# Shaping a minibinder against FabZ

The target is a putative 3-hydroxyacyl-(acyl-carrier-protein) dehydratase, FabZ, from Paraburkholderia ribeironis, and the starting design is a 63-residue minibinder.

Target sequence: MNRSMNYTFDERQVRLILPHRVPMLLVDRVSECSLSLDSMQAIKQITVGDSMMFRSRHGHDIFPPTLVIEALAQSCGLLMKLRWLRSQGVDVAAFAGGDDTVLEAVRIPYSVLAETRARQLRLVRPGNSLRLNIQLTLERGSMARFTASAMGETGLHTELDVLLAFPEYTT

Starting design: VIPIYIRPLDEDTVNVRVRNDKGNVADVRVKLDPGKQYTRLRIKLDEDESVDAVFPFPPLLLL

A model of the two together, with the target as the first chain:
Amino acid sequence: MNRSMNYTFDERQVRLILPHRVPMLLVDRVSECSLSLDSMQAIKQITVGDSMMFRSRHGHDIFPPTLVIEALAQSCGLLMKLRWLRSQGVDVAAFAGGDDTVLEAVRIPYSVLAETRARQLRLVRPGNSLRLNIQLTLERGSMARFTASAMGETGLHTELDVLLAFPEYTT
Amino acid sequence: VIPIYIRPLDEDTVNVRVRNDKGNVADVRVKLDPGKQYTRLRIKLDEDESVDAVFPFPPLLLL
């Protein structure tokens, strides 16, 4: 028997954790999340139907680089919200298995982007599929740092260092 | 390769700093539109290069 060493979360489960909605929900699903909740891979598909494209000076549609950064930040926030839930005694494994009732007694606090440092290496266009890789590197008080990357089929699109704050965690 | 630095300053303002390989720097304070889910702008670095930016409102809520 091959036991899963990762959680996965579908679109419905992501919506139960993240408050963002279309067009600003930029995480389609979680394809891998470590059982320790310190790393994650999320998925963002870039389609011709996306409403936030810019037309380049050369006539190509471009998905905004800052939205790639936002998608990575939302993925970091998602990982931290899962860690918050665990710290509150929520059975995250049961939630991952489809038991939404484990969330009923808990309010998920908001987080804020404190700052990012990003390197854009490749533009993102319709037809790209982004693997959003997230690694928690430091958690201290109400702050957490992550390294993250957006990987497409042709290589690395974006590298990111993210600092998130959790204003309500002090209570 | 384009370095991009983003720092929310308050509930409706973000600072974004962008640099290109030629050393051109754009350091922009963006006022977000509270009547919209997001604000769109193009940050120009030189005659041939710009960064397309979209910031959600409010930027302080990665909820």

The binder's first strand pairs with a target strand, with Ile2, Ile4 and Ile6 hydrogen-bonding to the backbone of target Gln120, Ala118 and Thr116. Its fourth and fifth strands cover a patch that includes target Met24, Phe54, Thr66 and Leu67, and its leucine-rich tail lies near target Tyr110 to Leu113. Every structure and binding effect here is computed by a model rather than measured in a laboratory.

## 1. Position 61

Binder Leu61, in the tail, rests on target Tyr110. After changing leucine 61 to glycine, how does binding compare with the starting design?

Prediction: It is comparable. Gly61 only grazes target Ser111, so the lost Tyr110 contact seems dispensable.

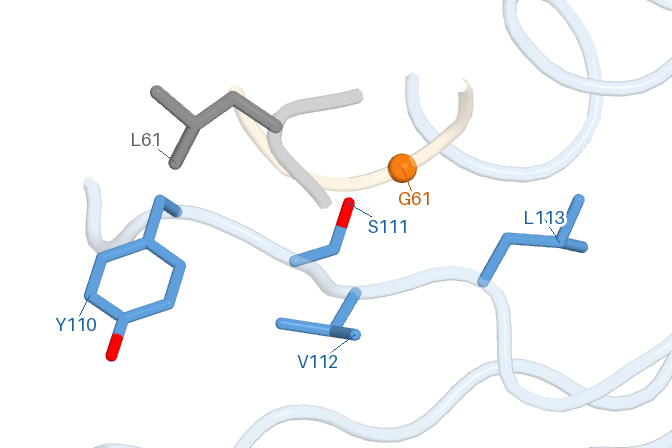
Leucine 61 to glycine near target Tyr110 to Leu113, with the old side chain gray, the new one orange and target residues blue. Only one of the repeated predictions is pictured each time, with dashes for its possible hydrogen bonds; the text goes by what most predictions agree on, which may be fewer bonds.

## 2. Position 49

Binder Glu49, in the fifth strand, has no lasting target contact. What does glutamate 49 to aspartate do to binding?

Prediction: Nothing notable. Asp49 keeps the charge and likewise stays clear of the target.

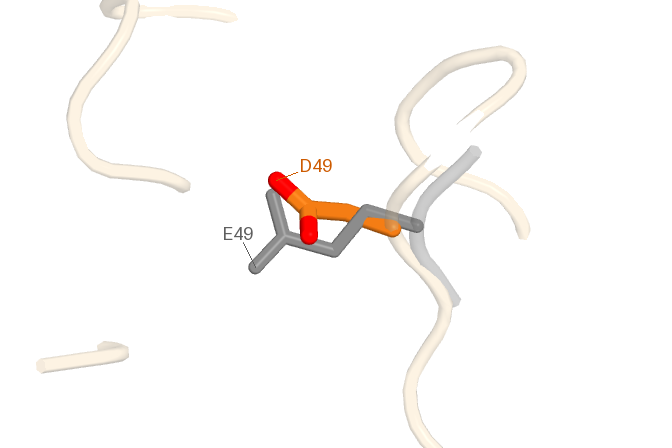
Glutamate 49 to aspartate, with no target residue close enough to draw.

## 3. Positions 37, 52, 55 and 60

Binder Gln37, Asp52, Phe55 and Leu60 touch target Pro23, Phe54, Thr66 and Val112, respectively. Would glutamine 37 to glutamate, aspartate 52 to tyrosine, phenylalanine 55 to histidine and leucine 60 to methionine together compromise the binder's hold?

Prediction: Yes, severely. The mutant cannot be placed reliably on the target. Altering the fifth strand may disturb the central patch, but no single substitution can be blamed.

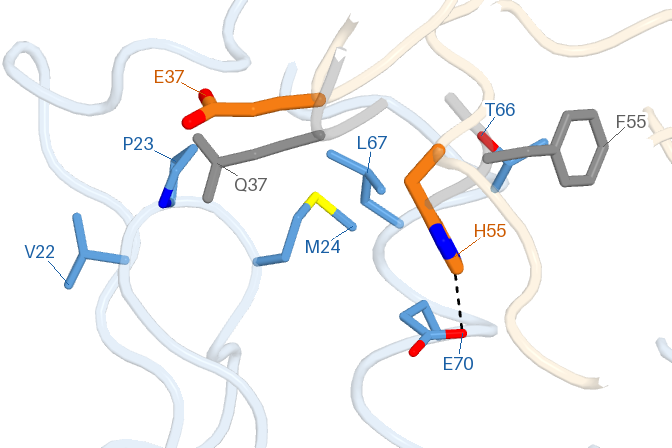
Phenylalanine 55 to histidine and glutamine 37 to glutamate, near target Pro23, Met24, Thr66 and Leu67.

## 4. Positions 8, 53, 54 and 55

Binder Pro8 touches target Leu113, while binder Ala53 and Phe55 meet target Thr66. Binder Val54 sits among target Phe54, Pro64 and Leu67. Is a mutant with proline 8 to isoleucine, alanine 53 to tryptophan, valine 54 to phenylalanine and phenylalanine 55 to serine a stronger binder?

Prediction: No, far weaker, and its position on the target is uncertain. Large rings replacing small side chains may crowd the patch, though the substitutions are not tested separately.

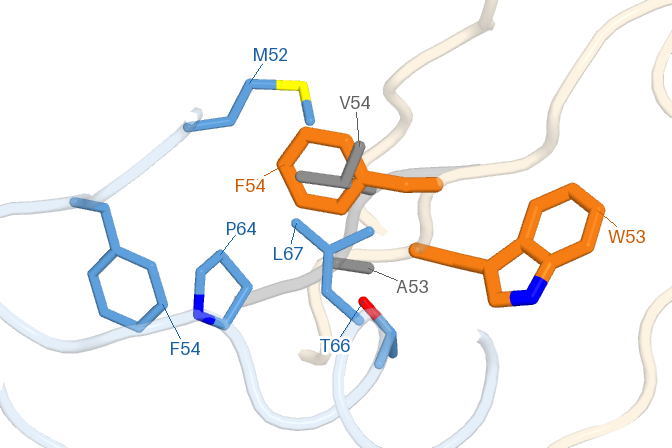
Valine 54 to phenylalanine and alanine 53 to tryptophan, near target Phe54, Pro64, Thr66 and Leu67.

## 5. Positions 3 and 60

Binder Pro3, in the first strand, skims target Ala118, and binder Leu60 lies against target Val112. How do proline 3 to threonine and leucine 60 to histidine affect the design?

Prediction: The mutant probably outperforms the start, and becomes the current lead. Thr3 brushes target Arg117 to Arg119, and His60 brushes target Val112 and Leu113. Such faint contacts explain little. Threonine suits a strand better than proline does, which may help, but either substitution could be responsible.

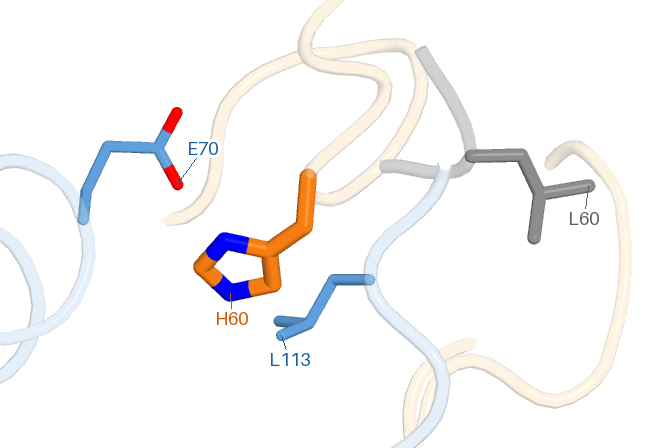
Leucine 60 to histidine near target Glu70 and Leu113, with the old binder laid onto the new pose.

## 6. Position 8

Binder Pro8 leans on target Leu113. Following proline 8 to arginine, how does binding compare with the current lead?

Prediction: It is comparable. Arg8 contacts target Val112 and Ala114 and forms a backbone hydrogen bond with Ala114. Binder Ile4, Arg7 and Pro56 gain contacts, while binder Leu63 leaves target Ser111. Added contacts need not improve a design.

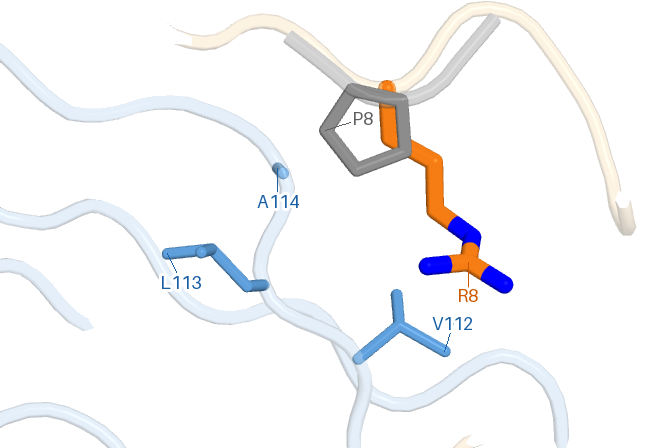
Proline 8 to arginine beside target Val112, Leu113 and Ala114.

## 7. Position 6

Binder Ile6 touches target Ile69 and pairs with the backbone of target Thr116. What does isoleucine 6 to leucine do?

Prediction: Binding holds steady. Leu6 keeps both interactions and also rests against Thr116, suggesting that either shape fits.

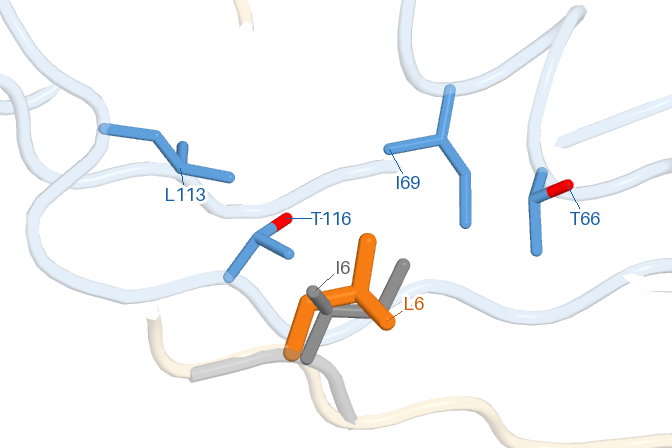
Isoleucine 6 to leucine among target Thr66, Ile69, Leu113 and Thr116.

## 8. Position 54

Binder Val54 nestles among target Phe54, Pro64 and Leu67, its backbone bonded to target Thr66. Would valine 54 to isoleucine compromise the hold?

Prediction: Unlikely; the hold probably stays the same. Ile54 keeps those contacts and reaches target Met52, while binder Leu63 loses target Ser111. The patch apparently has room for an extra carbon.

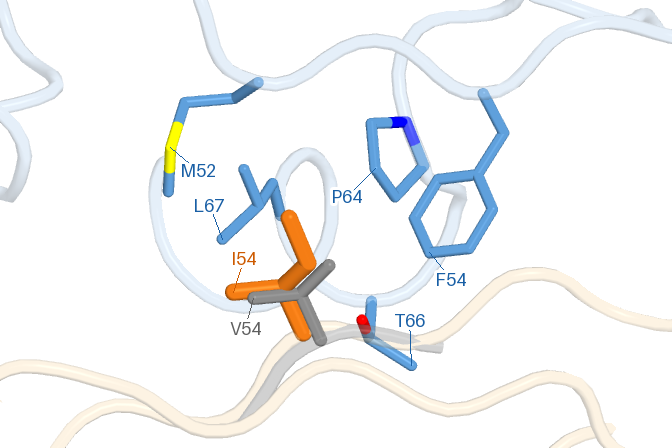
Valine 54 to isoleucine among target Met52, Phe54, Pro64, Thr66 and Leu67.

## 9. Positions 6, 8, 55 and 61

Binder Ile6, Pro8 and Phe55 touch target Ile69, Leu113 and Thr66, respectively, and binder Leu61 now only skims target His20, Ser111 and Val112. Do isoleucine 6 to valine, proline 8 to aspartate, phenylalanine 55 to leucine and leucine 61 to serine make a stronger binder?

Prediction: No, an equivalent one. Val6 loses target Ile69 but stays paired with target Thr116. Asp8 hydrogen-bonds to target Leu113, Leu55 still covers target Thr66, and Ser61's backbone bonds to target His20. Binder position 55 seems not to require an aromatic ring.

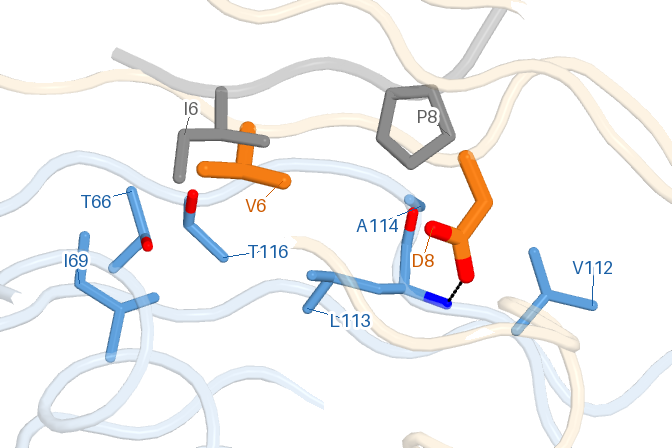
Isoleucine 6 to valine and proline 8 to aspartate, near target Ile69, Leu113 and Thr116.

## 10. Positions 2 and 62

Binder Ile2 pairs with target Gln120, and binder Leu62 lightly touches target His20, Glu70, Gln74 and Ser111. How do isoleucine 2 to phenylalanine and leucine 62 to isoleucine fare?

Prediction: The mutant probably matches the current lead. Phe2 keeps the pairing, which uses only backbone atoms. Ile62 bonds to the backbone of target Ser111, while binder Val1 and Leu63 lose contacts, perhaps offsetting it.

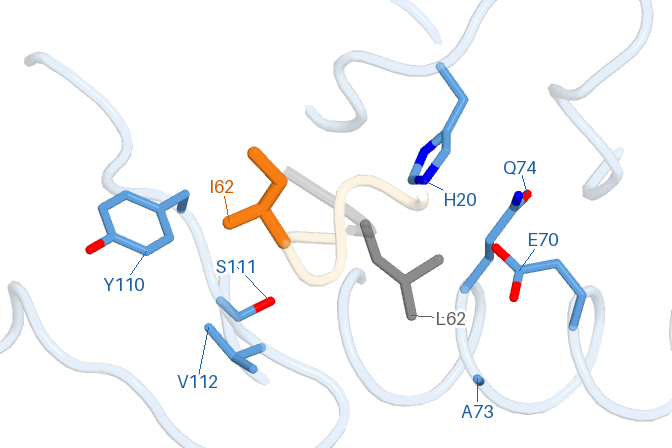
Leucine 62 to isoleucine near target His20, Glu70, Gln74 and Ser111.

## 11. Positions 1, 8, 54 and 61

Binder Val1 touches target Arg119 and Leu121, binder Pro8 meets target Leu113, binder Val54 fills the central patch, and binder Leu61 skims target His20, Ser111 and Val112. Following valine 1 to glycine, proline 8 to arginine, valine 54 to isoleucine and leucine 61 to glycine, how does binding compare?

Prediction: It is better, and this mutant becomes the current lead. Arg8 hydrogen-bonds to the backbone of target Leu113 and Ala114, Ile54 reaches target Met52 but loses target Phe54, and both glycines make only glancing contact. Binder Val51, Pro56 and Pro58 gain target Pro65, Glu70 and Val112, respectively, while binder Ile6 and Leu63 lose contacts.

Arg8, Ile54 and Gly61 each made little difference alone, and Gly1 is untested alone. Small benefits may add up, but the credit belongs to the set.

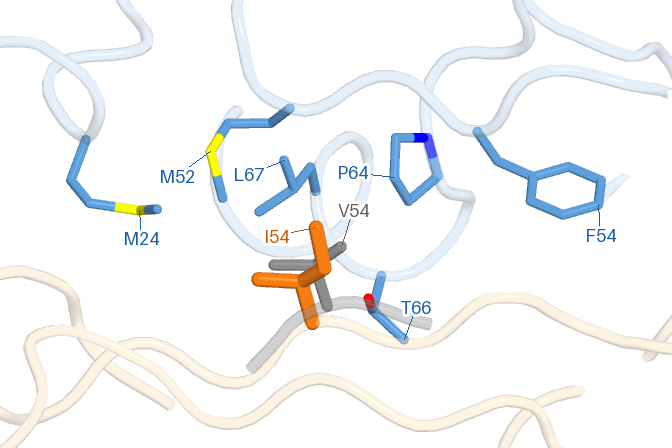
Valine 54 to isoleucine near target Met24, Met52, Phe54, Pro64, Thr66 and Leu67.

## 12. Position 44

Binder Lys44, in the fourth strand, makes no steady target contact. What does lysine 44 to glutamate do?

Prediction: Nothing notable for binding. Glu44 also stays off the target, which probably explains why reversing the charge matters so little.

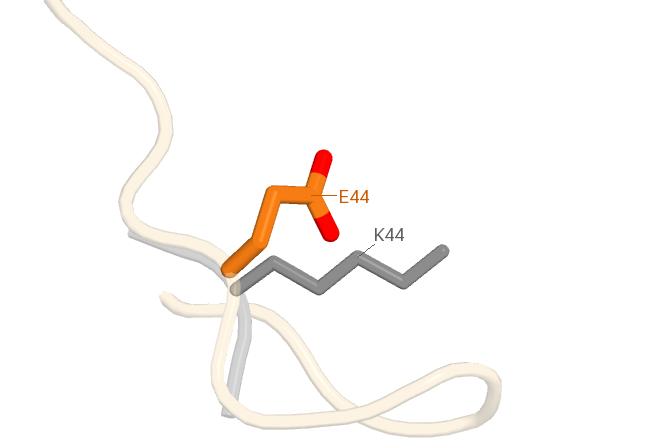
Lysine 44 to glutamate, with no target residue near enough to show.

## 13. Position 27

Binder Asp27, in the third strand, makes no steady target contact. Would aspartate 27 to leucine compromise the hold?

Prediction: Unlikely; the hold probably tightens, and this mutant becomes the current lead. Leu27 has no steady contact either, so the interface offers no explanation. Leucine is more at home in a strand than aspartate and may stabilize the binder's own sheet.

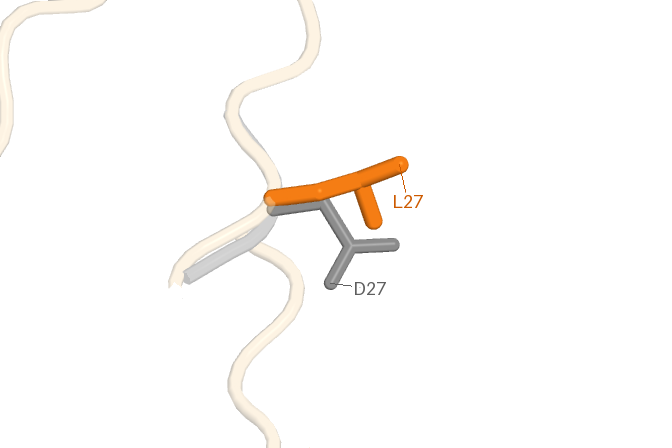
Aspartate 27 to leucine, with no target residue close enough to draw.

## 14. Positions 47 and 49

Binder Glu47, in a loop, and Glu49, in the fifth strand, have no lasting target contacts. Do glutamate 47 to aspartate and glutamate 49 to aspartate give a stronger binder?

Prediction: No, an equivalent one. Both aspartates preserve the charge and remain off the interface.

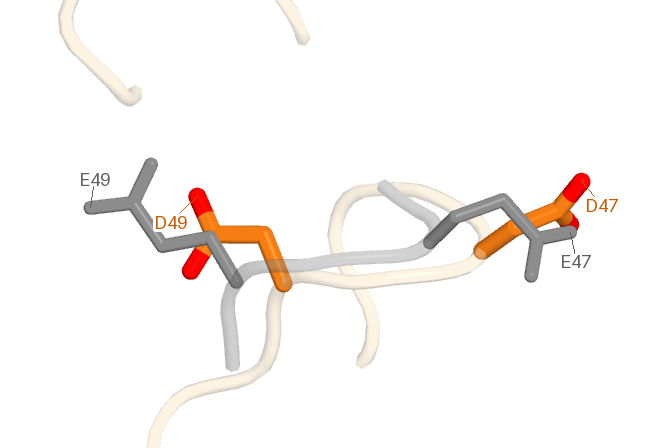
Glutamate 47 to aspartate and glutamate 49 to aspartate, with no target residue in drawing range.

## 15. Positions 5 and 49

Binder Tyr5 lies against target Arg117, while binder Glu49 has no steady partner on the target. How do tyrosine 5 to threonine and glutamate 49 to aspartate affect the design?

Prediction: It probably matches the current lead. Thr5 only grazes target Thr116 and Arg117, and Asp49 stays clear. The ring's contact with Arg117 appears optional.

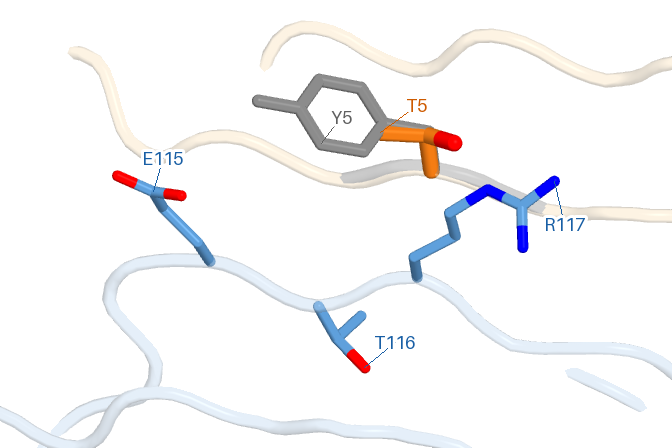
Tyrosine 5 to threonine beside target Glu115, Thr116 and Arg117.

## 16. Positions 37 and 44

In the current lead, neither binder Gln37, in a loop, nor Lys44 steadily touches the target. Following glutamine 37 to proline and lysine 44 to glutamate, how does binding compare?

Prediction: It is worse. Neither new residue makes steady contact, yet binder Ile6, Pro58 and Leu62 lose target Leu113, Val112 and Ser111, respectively. Glu44 alone was tolerated earlier, so Pro37 is the likelier cause, perhaps by constraining the loop before the fourth strand.

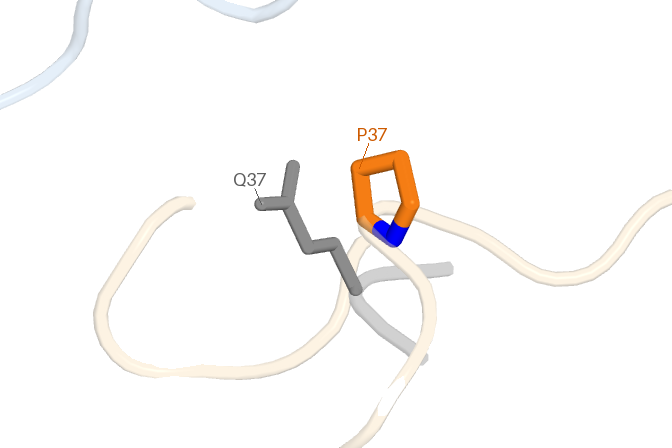
Glutamine 37 to proline, with no target residue near enough to show.

## 17. Positions 5 and 44

Binder Tyr5 rests on target Arg117, and binder Lys44 is off the interface. What do tyrosine 5 to threonine and lysine 44 to glutamate do together?

Prediction: Binding holds steady. Thr5 again just brushes target Thr116 and Arg117, and Glu44 makes no steady contact. This adds to the suspicion that Pro37 caused the previous decline.

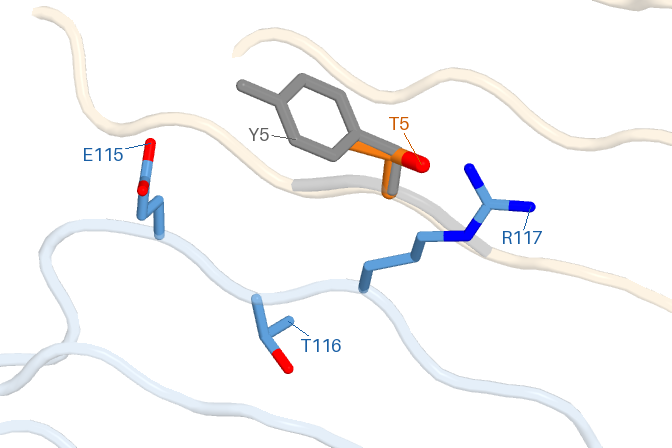
Tyrosine 5 to threonine alongside target Glu115, Thr116 and Arg117.

## 18. Positions 2, 4, 40 and 61

Binder Ile2 and Ile4 pair with target Gln120 and Ala118, and Ile4 also covers target Pro65 and Ile69. Binder Arg40 bonds to target Met53's backbone and leans on target Phe54, while binder Gly61 skims target His20 and Glu70. Would isoleucine 2 to glutamate, isoleucine 4 to alanine, arginine 40 to glycine and glycine 61 to histidine compromise the hold?

Prediction: Yes, severely, leaving no dependable bound arrangement. Trimming Ile4 and Arg40 plausibly removes anchors on separate strands, though no substitution is isolated.

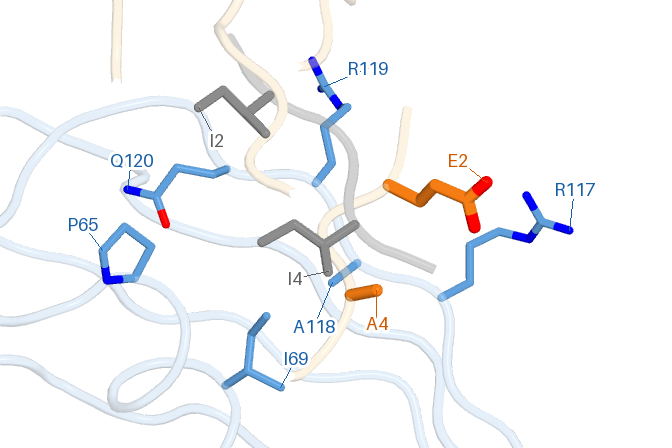
Isoleucine 4 to alanine and isoleucine 2 to glutamate, near target Pro65, Ile69 and Arg117 to Gln120.

## What the predictions favor

The best design is mutant 13, carrying Gly1, Thr3, Arg8, Leu27, Ile54, His60 and Gly61. It is predicted to bind far better than the start, with a confidently modelled interface.

Final design: GITIYIRRLDEDTVNVRVRNDKGNVALVRVKLDPGKQYTRLRIKLDEDESVDAIFPFPPHGLL

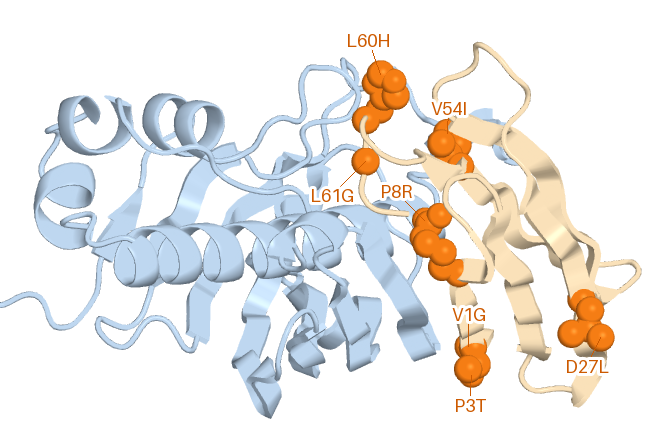
The final complex, with the target pale blue, the binder pale orange and side chains that differ from the start as orange spheres.

The predictions favor a binder strand paired along target Ala114 to Gln120, through binder positions 2, 4, 6 and 8. Ile4 covers target Pro65 and Ile69, position 6 accepts isoleucine, leucine or valine, and binder Arg7 forms a salt bridge with target Glu115. Thr3 and Arg8 replace prolines, though each helps only as part of a set.

At the central patch, they favor valine or isoleucine at binder position 54, flanked by a small Ala53 and a hydrophobic phenylalanine or leucine at 55. Binder Tyr38 and Pro56 cover target Met24, and Arg40 grips target Met53 and Phe54. In the tail, hydrophobic Leu62 settles among target His20, Ala73, Val112 and Leu164, while position 61 needs no side chain. Away from the interface, leucine is favored over aspartate at binder position 27.

The changes to avoid, all inferred from combined substitutions, are large rings at binder positions 52 to 54, polar residues at 55, proline at 37, and stripping the side chains from Ile4 and Arg40.